# Reshaping a minibinder against the toxin RelE

The target is RelE from Cyanophyceae, the toxin of a toxin–antitoxin addiction module. All structures and binding changes described here come from computation, with nothing measured.

Target sequence: MVIKSKYLIQLHKLINIEDLPLLPSEVRTDFQKYQQILSLNPYQTYEIPSHNLSGKLVNCRALEIDQNQVVYRLVYRVYEVPAPKRILILSFAEHDLAYAKAKERK

Starting binder sequence: DEELVLAFLKNDRFFEAQQLLSRYLEKHGEAAEEAVSEAMDKMYDLMENGGSEEAFRFVERFASQ

Modelled complex:
């Protein structure tokens, strides 16, 4: 089967310096996998639940990542145009912090 | 179809190639959008038909220009 959706992943400039260092290594190690899942299909995120956001985060989506009894969110925005299609990852953090950071960075 | 998706998810060369394209687009901006889009199409084609090393080498050469 030909992969139908092709998205380039871009990271907000603060992901590597603020978000990732605060994550436990177990959660941080999976970040590559989440990027690859998003690049193939940001709407049907292979085996990871995800949903549309609203309000100030309209046009954004979040991956639902629960690990070690902590609720994390990876918040991203999808750009369908212009080509190449791309995804901007806005935040990756514990639930409340992820949304707060995404609102500031949007 | 699921087997193809899983192969891509496990493929470090695929991830590395995508990172090179992303950095190239960030560096060159709007002027590079069409070229990067074409390179992405070819990268995926090579991954599906030729293999991950060939696809990575193509992207590596593209990004070094």
């Amino acid at each position: 089967m030909v992969i139908k959706s092709k998205y380039l992943i871009q990271l907000h400039k603060l992901i590597n310096i603020e978000d990732l260092p605060l994550l436990p290594s177990e959660v941080r190690t999976d970040f590559q996998k989440y990027q690859q899942i998003l690049s193939l299909n940001p709407y049907q995120t292979y085996e990871i639940p995800s949903h549309n956001l609203s309000g100030k985060l309209v046009n954004c989506r979040a991956l639902e990542i629960d690990q070690n009894q902590v609720v994390y969110r990876l918040v991203y925005r999808v750009y369908e145009v212009p080509a190449p299609k791309r995804i901007l990852i806005l935040s990756f953090a514990e639930h409340d912090l992820a949304y707060a950071k995404a609102k500031e960075r949007k | 179809d699921e087997e193809l998706v899983l192969a891509f998810l496990k493929n470090d060369r695929f991830f590395e190639a995508q990172q090179l394209l992303s950095r190239y687009l960030e560096k060159h901006g709007e002027a590079a959008e069409e070229a990067v889009s074409e390179a992405m199409d070819k990268m995926y084609d090579l991954m599906e038909n030729g293999g991950s090393e060939e696809a990575f080498r193509f992207v590596e050469r593209f990004a070094s220009q």

The starting design is a 65-residue minibinder that lays three helices against RelE. On helix 1, binder Glu2, Val5, Leu6 and Leu9 gather around target Tyr46, while binder Phe8 rests on target Ile3 and Leu40. Helix 2 begins with Asp12 and Phe15 beside target Gln32, then runs along target residues 7 to 9, where binder Gln18 and Ser22 hydrogen-bond to the backbone. Helix 3 stretches from binder Glu33, paired with target Arg86, past target Pro84 and Lys6, to binder Glu48 at RelE's N-terminus.

Every swap is in the binder, and residues belong to the binder unless marked as the target's or RelE's.

## Variant 1

Val5Ala/Leu21Ile/Glu48Trp sharply decreases predicted affinity relative to the starting design. Originally, Val5 leans on target Tyr46, Leu21 grazes target Leu8, and Glu48 hydrogen-bonds to the backbone of target Ile3. The variant cannot be placed reliably on RelE, so its contacts are unknown. Replacing a backbone-binding carboxylate with a bulky indole is a plausible cost, but any of the swaps could contribute.

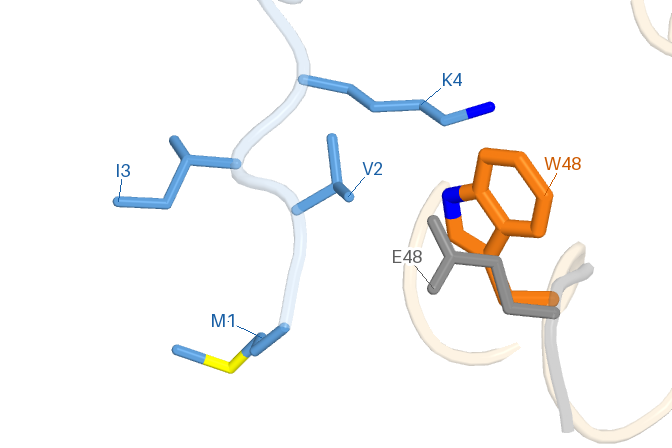
Glu48Trp beside target Met1, Val2, Ile3 and Lys4, with the old side chain in gray, the new one in orange and target residues in blue. The close-ups each come from a single predicted structure, whose polar contacts are dashed; the text counts only contacts that most of the models share.

## Variant 2

With Phe14Lys/Glu48Ile, predicted affinity falls steeply. Phe14 covers target Leu40, whereas the lysine hydrogen-bonds to target Ser39 instead. Ile48 still touches target Val2, but its side chain cannot bond to the backbone of target Ile3. The new polar contact apparently fails to repay the lost hydrophobic packing and backbone bond, though their shares cannot be separated.

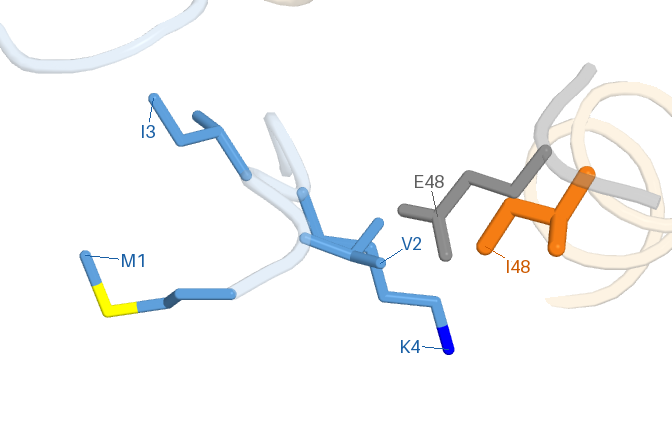
Glu48Ile with target residues Met1 through Lys4.

## Variant 3

Tyr44Phe alone decreases predicted affinity. The tyrosine nestles among target Ile3, Lys6 and Leu40, and of these the phenylalanine keeps only Lys6. Elsewhere, Val5 replaces Leu9 against target Leu40, and Glu48 slips off target Val2. Since only a hydroxyl has been removed, that group probably helps seat the ring.

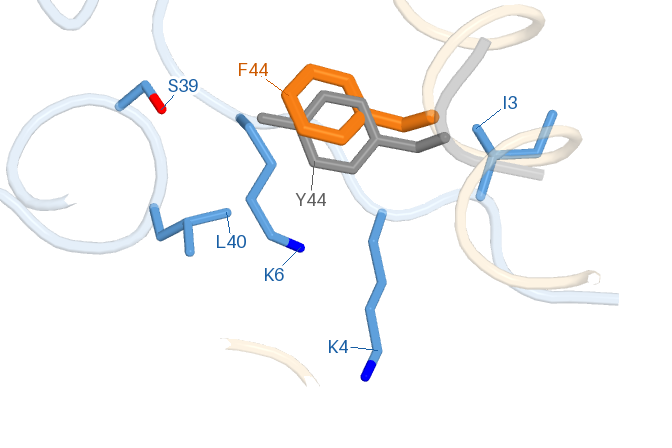
Tyr44Phe among target Ile3, Lys6, Ser39 and Leu40.

## Variant 4

Ser22Lys/Val36Tyr brings a large decrease in predicted affinity. In the running best, Ser22 lies against target Leu8 and bonds to the backbone of target Ile9, while Val36 meets target Pro84. Both replacements are much bigger, so crowding is a reasonable guess, but there is no dependable model of the complex to check it against.

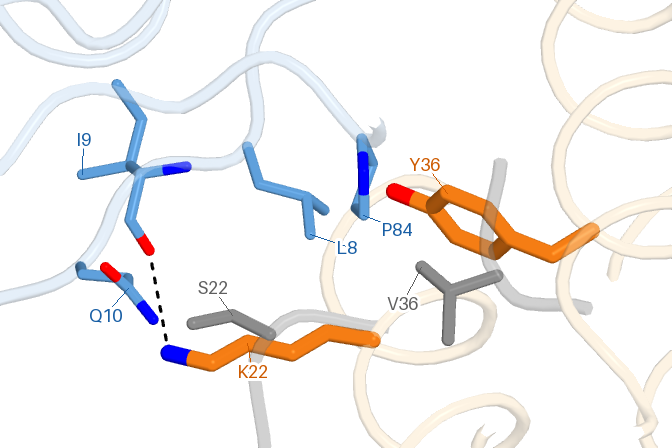
Ser22Lys/Val36Tyr near target Leu8, Ile9, Gln10 and Pro84.

## Variant 5

Phe15His lowers predicted affinity. The phenyl ring spreads across Gln32, Gln35 and Gln36 on a target helix, while the histidine reaches only target Gln32. Leu9 also loses touch with target Leu40. Glutamines offer methylenes and flat amides for packing, and the smaller, more polar imidazole seems to cover them less well.

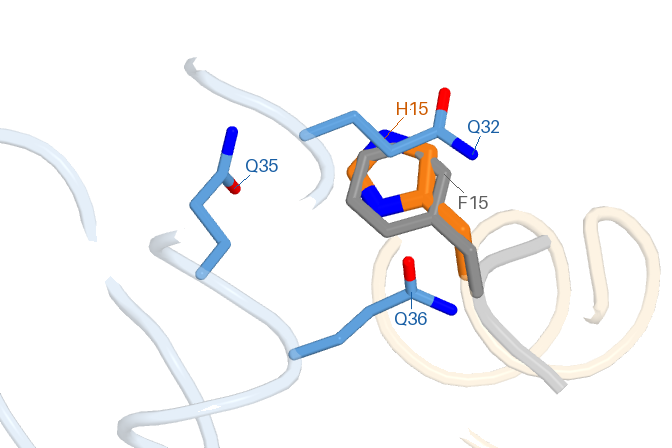
Phe15His facing target Gln32, Gln35 and Gln36.

## Variant 6

For Asp-neighbouring Asn11 and two helix 2 leucines, the swaps are Asn11Ala/Leu21Lys/Leu25Ile, and predicted affinity decreases greatly. Beforehand, Asn11 makes a backbone hydrogen bond with target Gln36, Leu21 brushes target Leu8, and Leu25 spans target Leu8 and Pro84. No trustworthy binding arrangement emerges afterward. A charge near that nonpolar patch or a β-branched residue in the helix might be responsible.

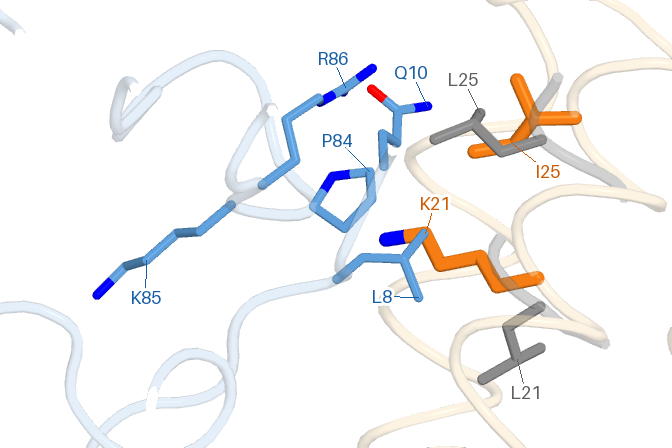
Leu21Lys/Leu25Ile, with the variant overlaid on the earlier design's pose, near target Leu8, Gln10, Pro84 and Arg86.

## Variant 7

Asp1His decreases predicted affinity. The aspartate has no stable partner on RelE, while the histidine settles against target Met1. Gln18 gains a hydrogen bond to target Gln36, and Leu9 comes away from target Leu40. These mixed changes do not clearly explain the result.

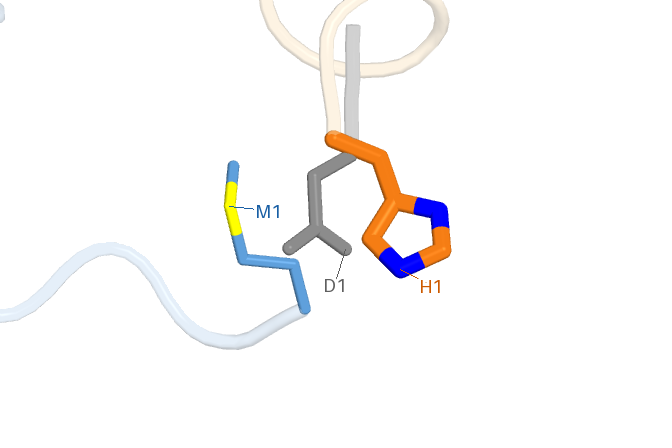
Asp1His next to target Met1.

## Variant 8

Asn11Phe/Leu21Lys/Glu33Thr sends predicted affinity far down. Glu33 normally rests on target Pro84 and forms a salt bridge with target Arg86, which a short, neutral threonine cannot reproduce. The other swaps put bulk near target Gln36 and charge near target Leu8. The variant's placement is too uncertain to say which matters most.

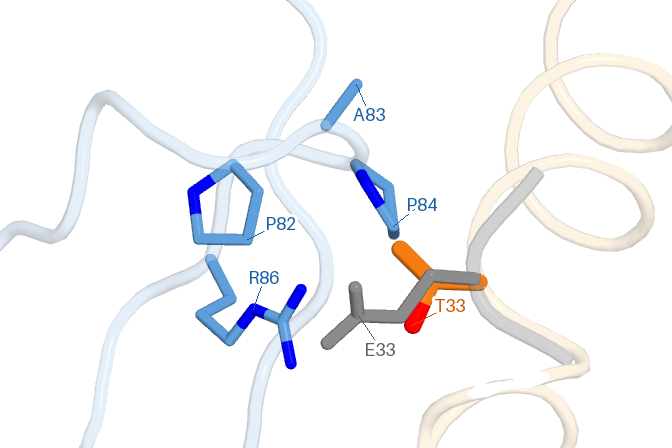
Glu33Thr, with the variant superimposed on the earlier design's pose, beside target Pro82, Ala83, Pro84 and Arg86.

## Variant 9

The pair Phe15Tyr/Tyr44Phe reduces predicted affinity. Each ring's footprint shrinks: Tyr15 retains only target Gln32, and Phe44 only target Lys6. Helix 3 also loses the Asp41 salt bridge to target Lys6 and Glu48's hold on target Val2 and Ile3. Tyr44Phe is already unfavorable alone, so the separate effect of Tyr15 is unclear.

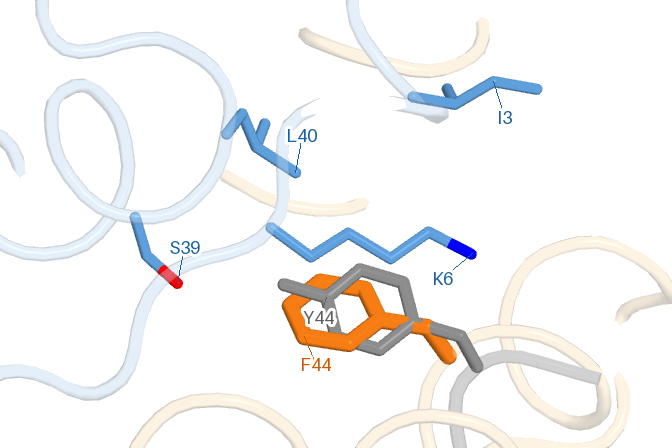
Tyr44Phe surrounded by target Ile3, Lys6, Ser39 and Leu40.

## Variant 10

After Leu9Phe/Glu26Asp, predicted affinity is much lower, leaving the starting design as the running best. Leu9 fits among target Gln36, Ile37, Leu40 and Tyr46. Phenylalanine gives up target Ile37 and Tyr46, and that tyrosine also loses its hydrogen bond with Glu2 and its packing with Leu6. The ring may be too large here, outweighing new hydrogen bonds from its backbone to target Gln36 and from Asp26 to target Gln10, although neither swap is tested alone.

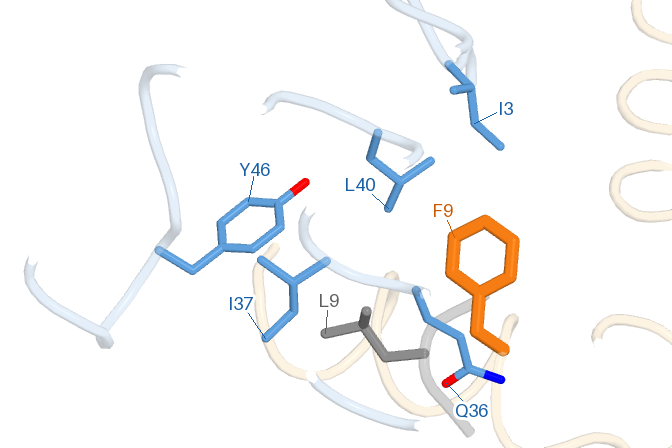
Leu9Phe amid target Ile3, Gln36, Ile37, Leu40 and Tyr46.

## Variant 11

Ser37Asp/Asp45Glu increases predicted affinity, and both swaps enter the running best. Asp37 keeps the serine's packing against target Ala83 and Pro84, while position 45 goes from no steady contact to skimming target Met1. Nearby, Asp41 now packs against target Lys6, and Tyr44 hydrogen-bonds to the backbone of target Ser39. Extra negative charge near the target lysine could be helping, though this pair cannot establish that.

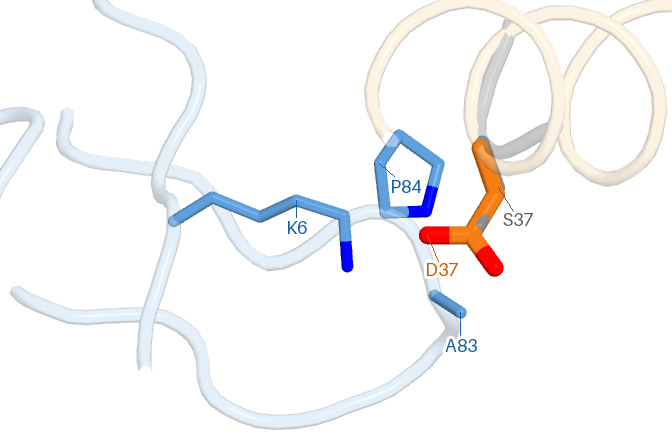
Ser37Asp with target Lys6, Ala83 and Pro84.

## Variant 12

Against the new running best, Leu4Phe/Phe14Tyr decreases predicted affinity. Position 4 shifts from target Val2 to Met1 while staying on target Ile3. Tyr14 leaves target Leu40 and bonds to target Ser39, which loses its bonds with Gln18 and Tyr44. As with Lys14 earlier, trading nonpolar cover for a bond to that serine looks unprofitable, but both cases include a second swap.

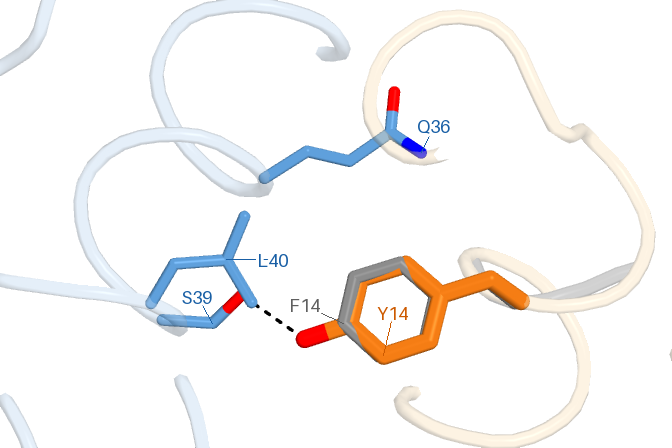
Phe14Tyr beside target Gln36, Ser39 and Leu40.

## Variant 13

Gln18Asn raises predicted affinity and is carried forward. Glutamine bridges the backbone of target Tyr7 and target Ser39. Asparagine, one methylene shorter, lets go of the serine, bonds to the backbone of both target Tyr7 and Ile9, and lies against target Leu8. Its amide appears well spaced for this stretch of main chain, enough to offset Met40 leaving target Pro84.

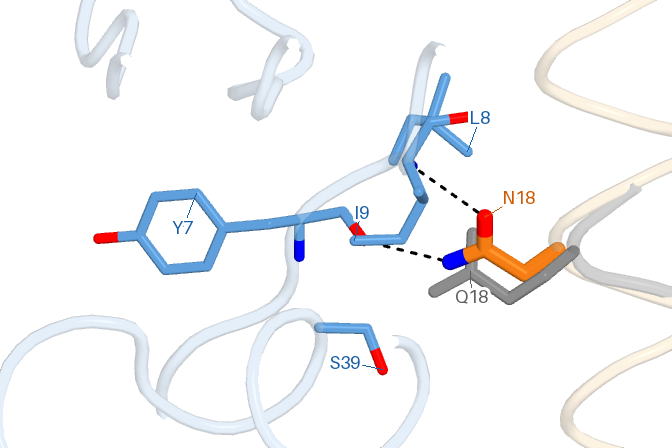
Gln18Asn alongside target Tyr7, Leu8, Ile9 and Ser39.

## Variant 14

With Leu6Arg/Asn11Ser, predicted affinity drops heavily. Arg6 exchanges the leucine's packing on target Tyr46 for a hydrogen bond, and Ser11 preserves the backbone bond to target Gln36. Meanwhile, Glu2 loses its bond to target Tyr46, and Asn18 its bond to target Tyr7. The size of the drop is hard to explain locally; perhaps altering the loop shifts helix 2.

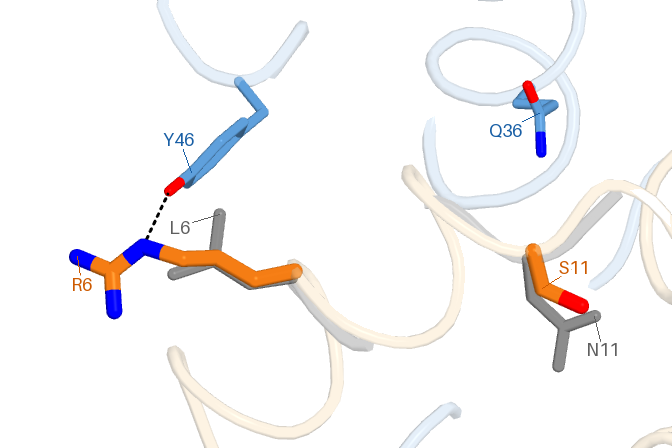
Leu6Arg/Asn11Ser near target Gln36 and Tyr46.

## Variant 15

Leu6Arg/Leu9Ile/Ser64Ala increases predicted affinity, and all three swaps join the running best. This time Arg6 both lies against target Tyr46 and hydrogen-bonds to it, as Glu2 gives up its own bond. Ile9 retains target Ile37, Leu40 and Tyr46, and trades packing on target Gln36 for Lys33. Position 64 has no lasting contact before or after. Arginine features in both a loss and a gain, so its value may depend on its neighbors, and no swap earns sole credit.

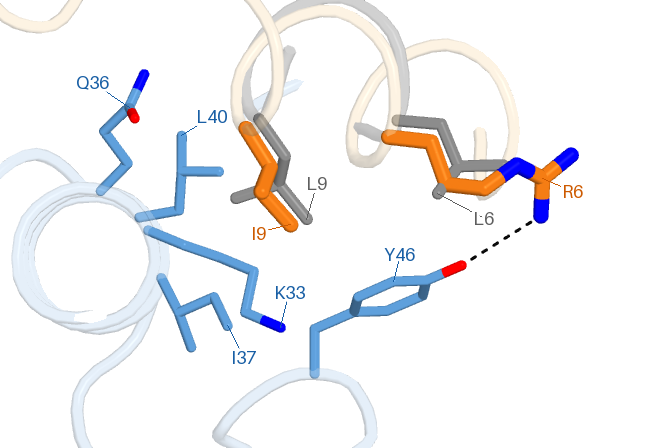
Leu9Ile/Leu6Arg among target Lys33, Gln36, Ile37, Leu40 and Tyr46.

## Variant 16

Asp12Ser by itself causes a large decrease in predicted affinity. Aspartate hydrogen-bonds to target Gln32, which serine scarcely reaches. Helix 1 suffers too: Leu4 leaves target Ile3, Arg6 stops packing against target Tyr46, and Ile9 loses its backbone bond to target Gln36. The carboxylate at the start of helix 2 may therefore position the preceding helix as well.

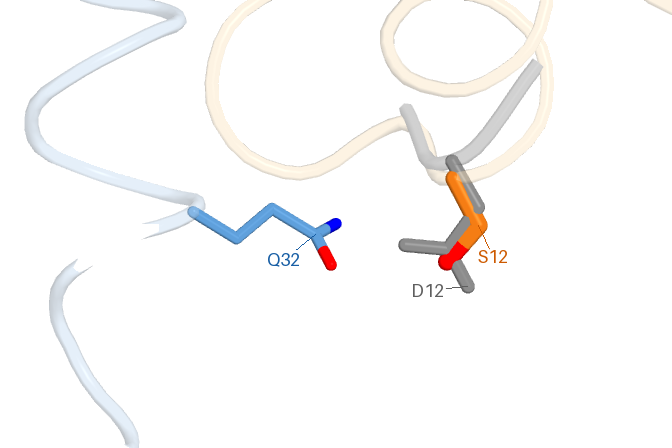
Asp12Ser opposite target Gln32.

## Variant 17

Arg6Leu/Asp12His/Glu48Gln cuts predicted affinity severely. Leu6 touches target Tyr46 without bonding to it, while His12 maintains a hydrogen bond to target Gln32. The most visible change is at Glu48, which in the running best lies along target Met1, Val2 and Ile3 and bonds to the backbone of the latter two. Glutamine keeps only packing on target Val2. A carboxylate probably suits these backbone amides better, though the other swaps may share the cost.

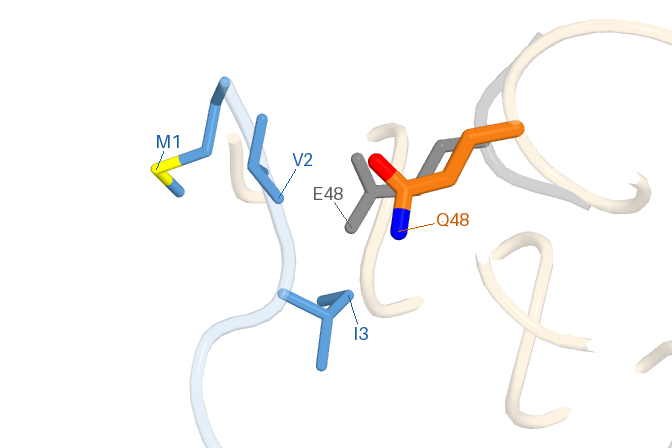
Glu48Gln at target Met1, Val2 and Ile3.

## Variant 18

Phe15His, now made in the current running best, strongly decreases predicted affinity. Histidine again holds target Gln32 but misses Gln35 and Gln36. In addition, Asp12 loses its bond to target Gln32, and both Ile9 and Phe14 lift off target Leu40. Despite some new packing elsewhere, the repeat suggests that the phenyl ring supports the contacts around it.

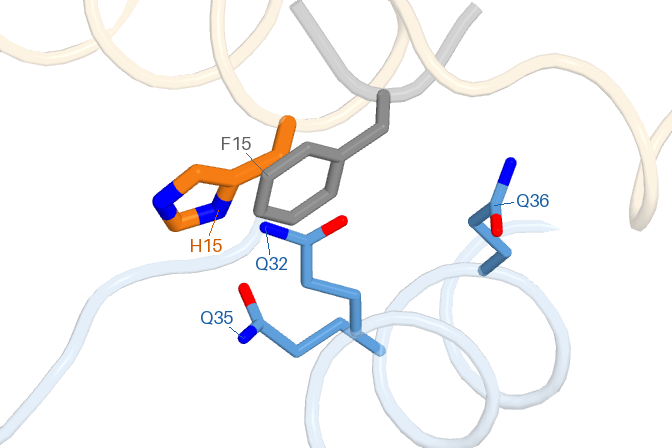
Phe15His against target Gln32, Gln35 and Gln36.

## Variant 19

The reversion Asp37Ser lowers predicted affinity by a wide margin. Serine still sits on target Ala83 and Pro84, but the salt bridge that Asp37 makes to target Lys6 in the running best is gone. Ile9 and Phe14 also part from target Leu40. Because Glu45 stays, this variant isolates position 37 and points to its charge as the likely benefit.

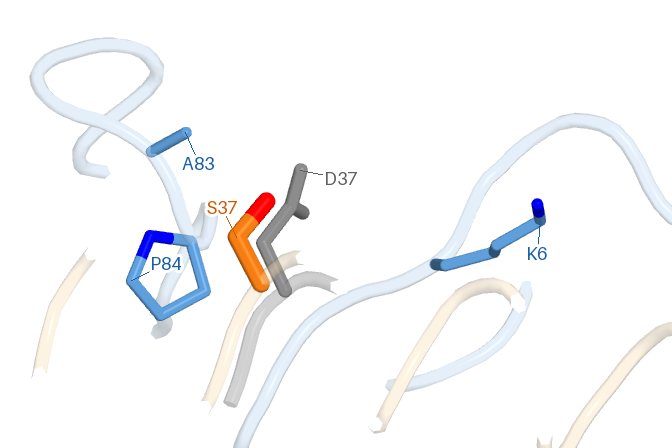
Asp37Ser near target Lys6, Ala83 and Pro84.

## The resulting design

The overall best is variant 15, which carries Leu6Arg/Leu9Ile/Gln18Asn/Ser37Asp/Asp45Glu/Ser64Ala. Its predicted affinity is far above that of the starting design, and its interface is modelled with confidence.

Final binder sequence: DEELVRAFIKNDRFFEANQLLSRYLEKHGEAAEEAVDEAMDKMYELMENGGSEEAFRFVERFAAQ

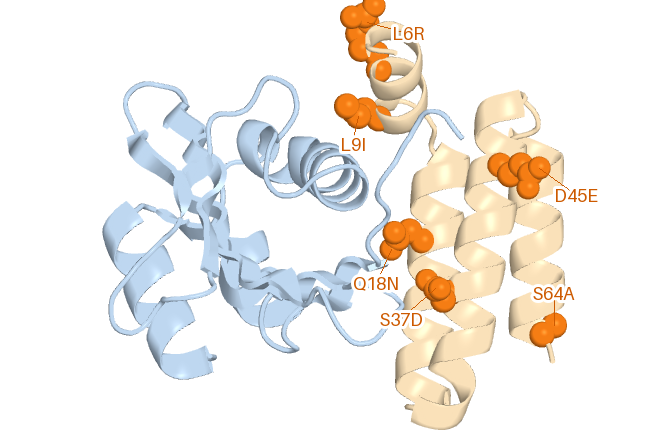
The whole final complex, with the target in pale blue, the binder in pale orange and side chains that differ from the start as orange spheres.

## What RelE wants from a binder

The predictions favor well-placed polar groups around closely fitted nonpolar side chains. Single swaps give the clearest evidence: an aspartate at 12 for target Gln32, a phenylalanine at 15 across the target's glutamines, a short amide at 18 for the backbone of target Tyr7 and Ile9, an acid at 37 for target Lys6, and a tyrosine at 44 among target Ile3, Lys6 and Leu40.

More tentatively, the combined swaps favor an aliphatic residue at 9 and phenylalanine at 14 over target Leu40, glutamate at 48 against RelE's N-terminal backbone, and glutamate at 33 beside target Arg86. Arginine at 6 fits target Tyr46 in the company of Ile9.

The predictions argue against removing those carboxylates, putting histidine at 15 or dropping the hydroxyl at 44. Less certainly, they discourage bulky replacements at 9, 22 and 36. An added hydrogen bond deserves caution when it costs packing on target Leu40, a loss that recurs among variants with lower predicted affinity.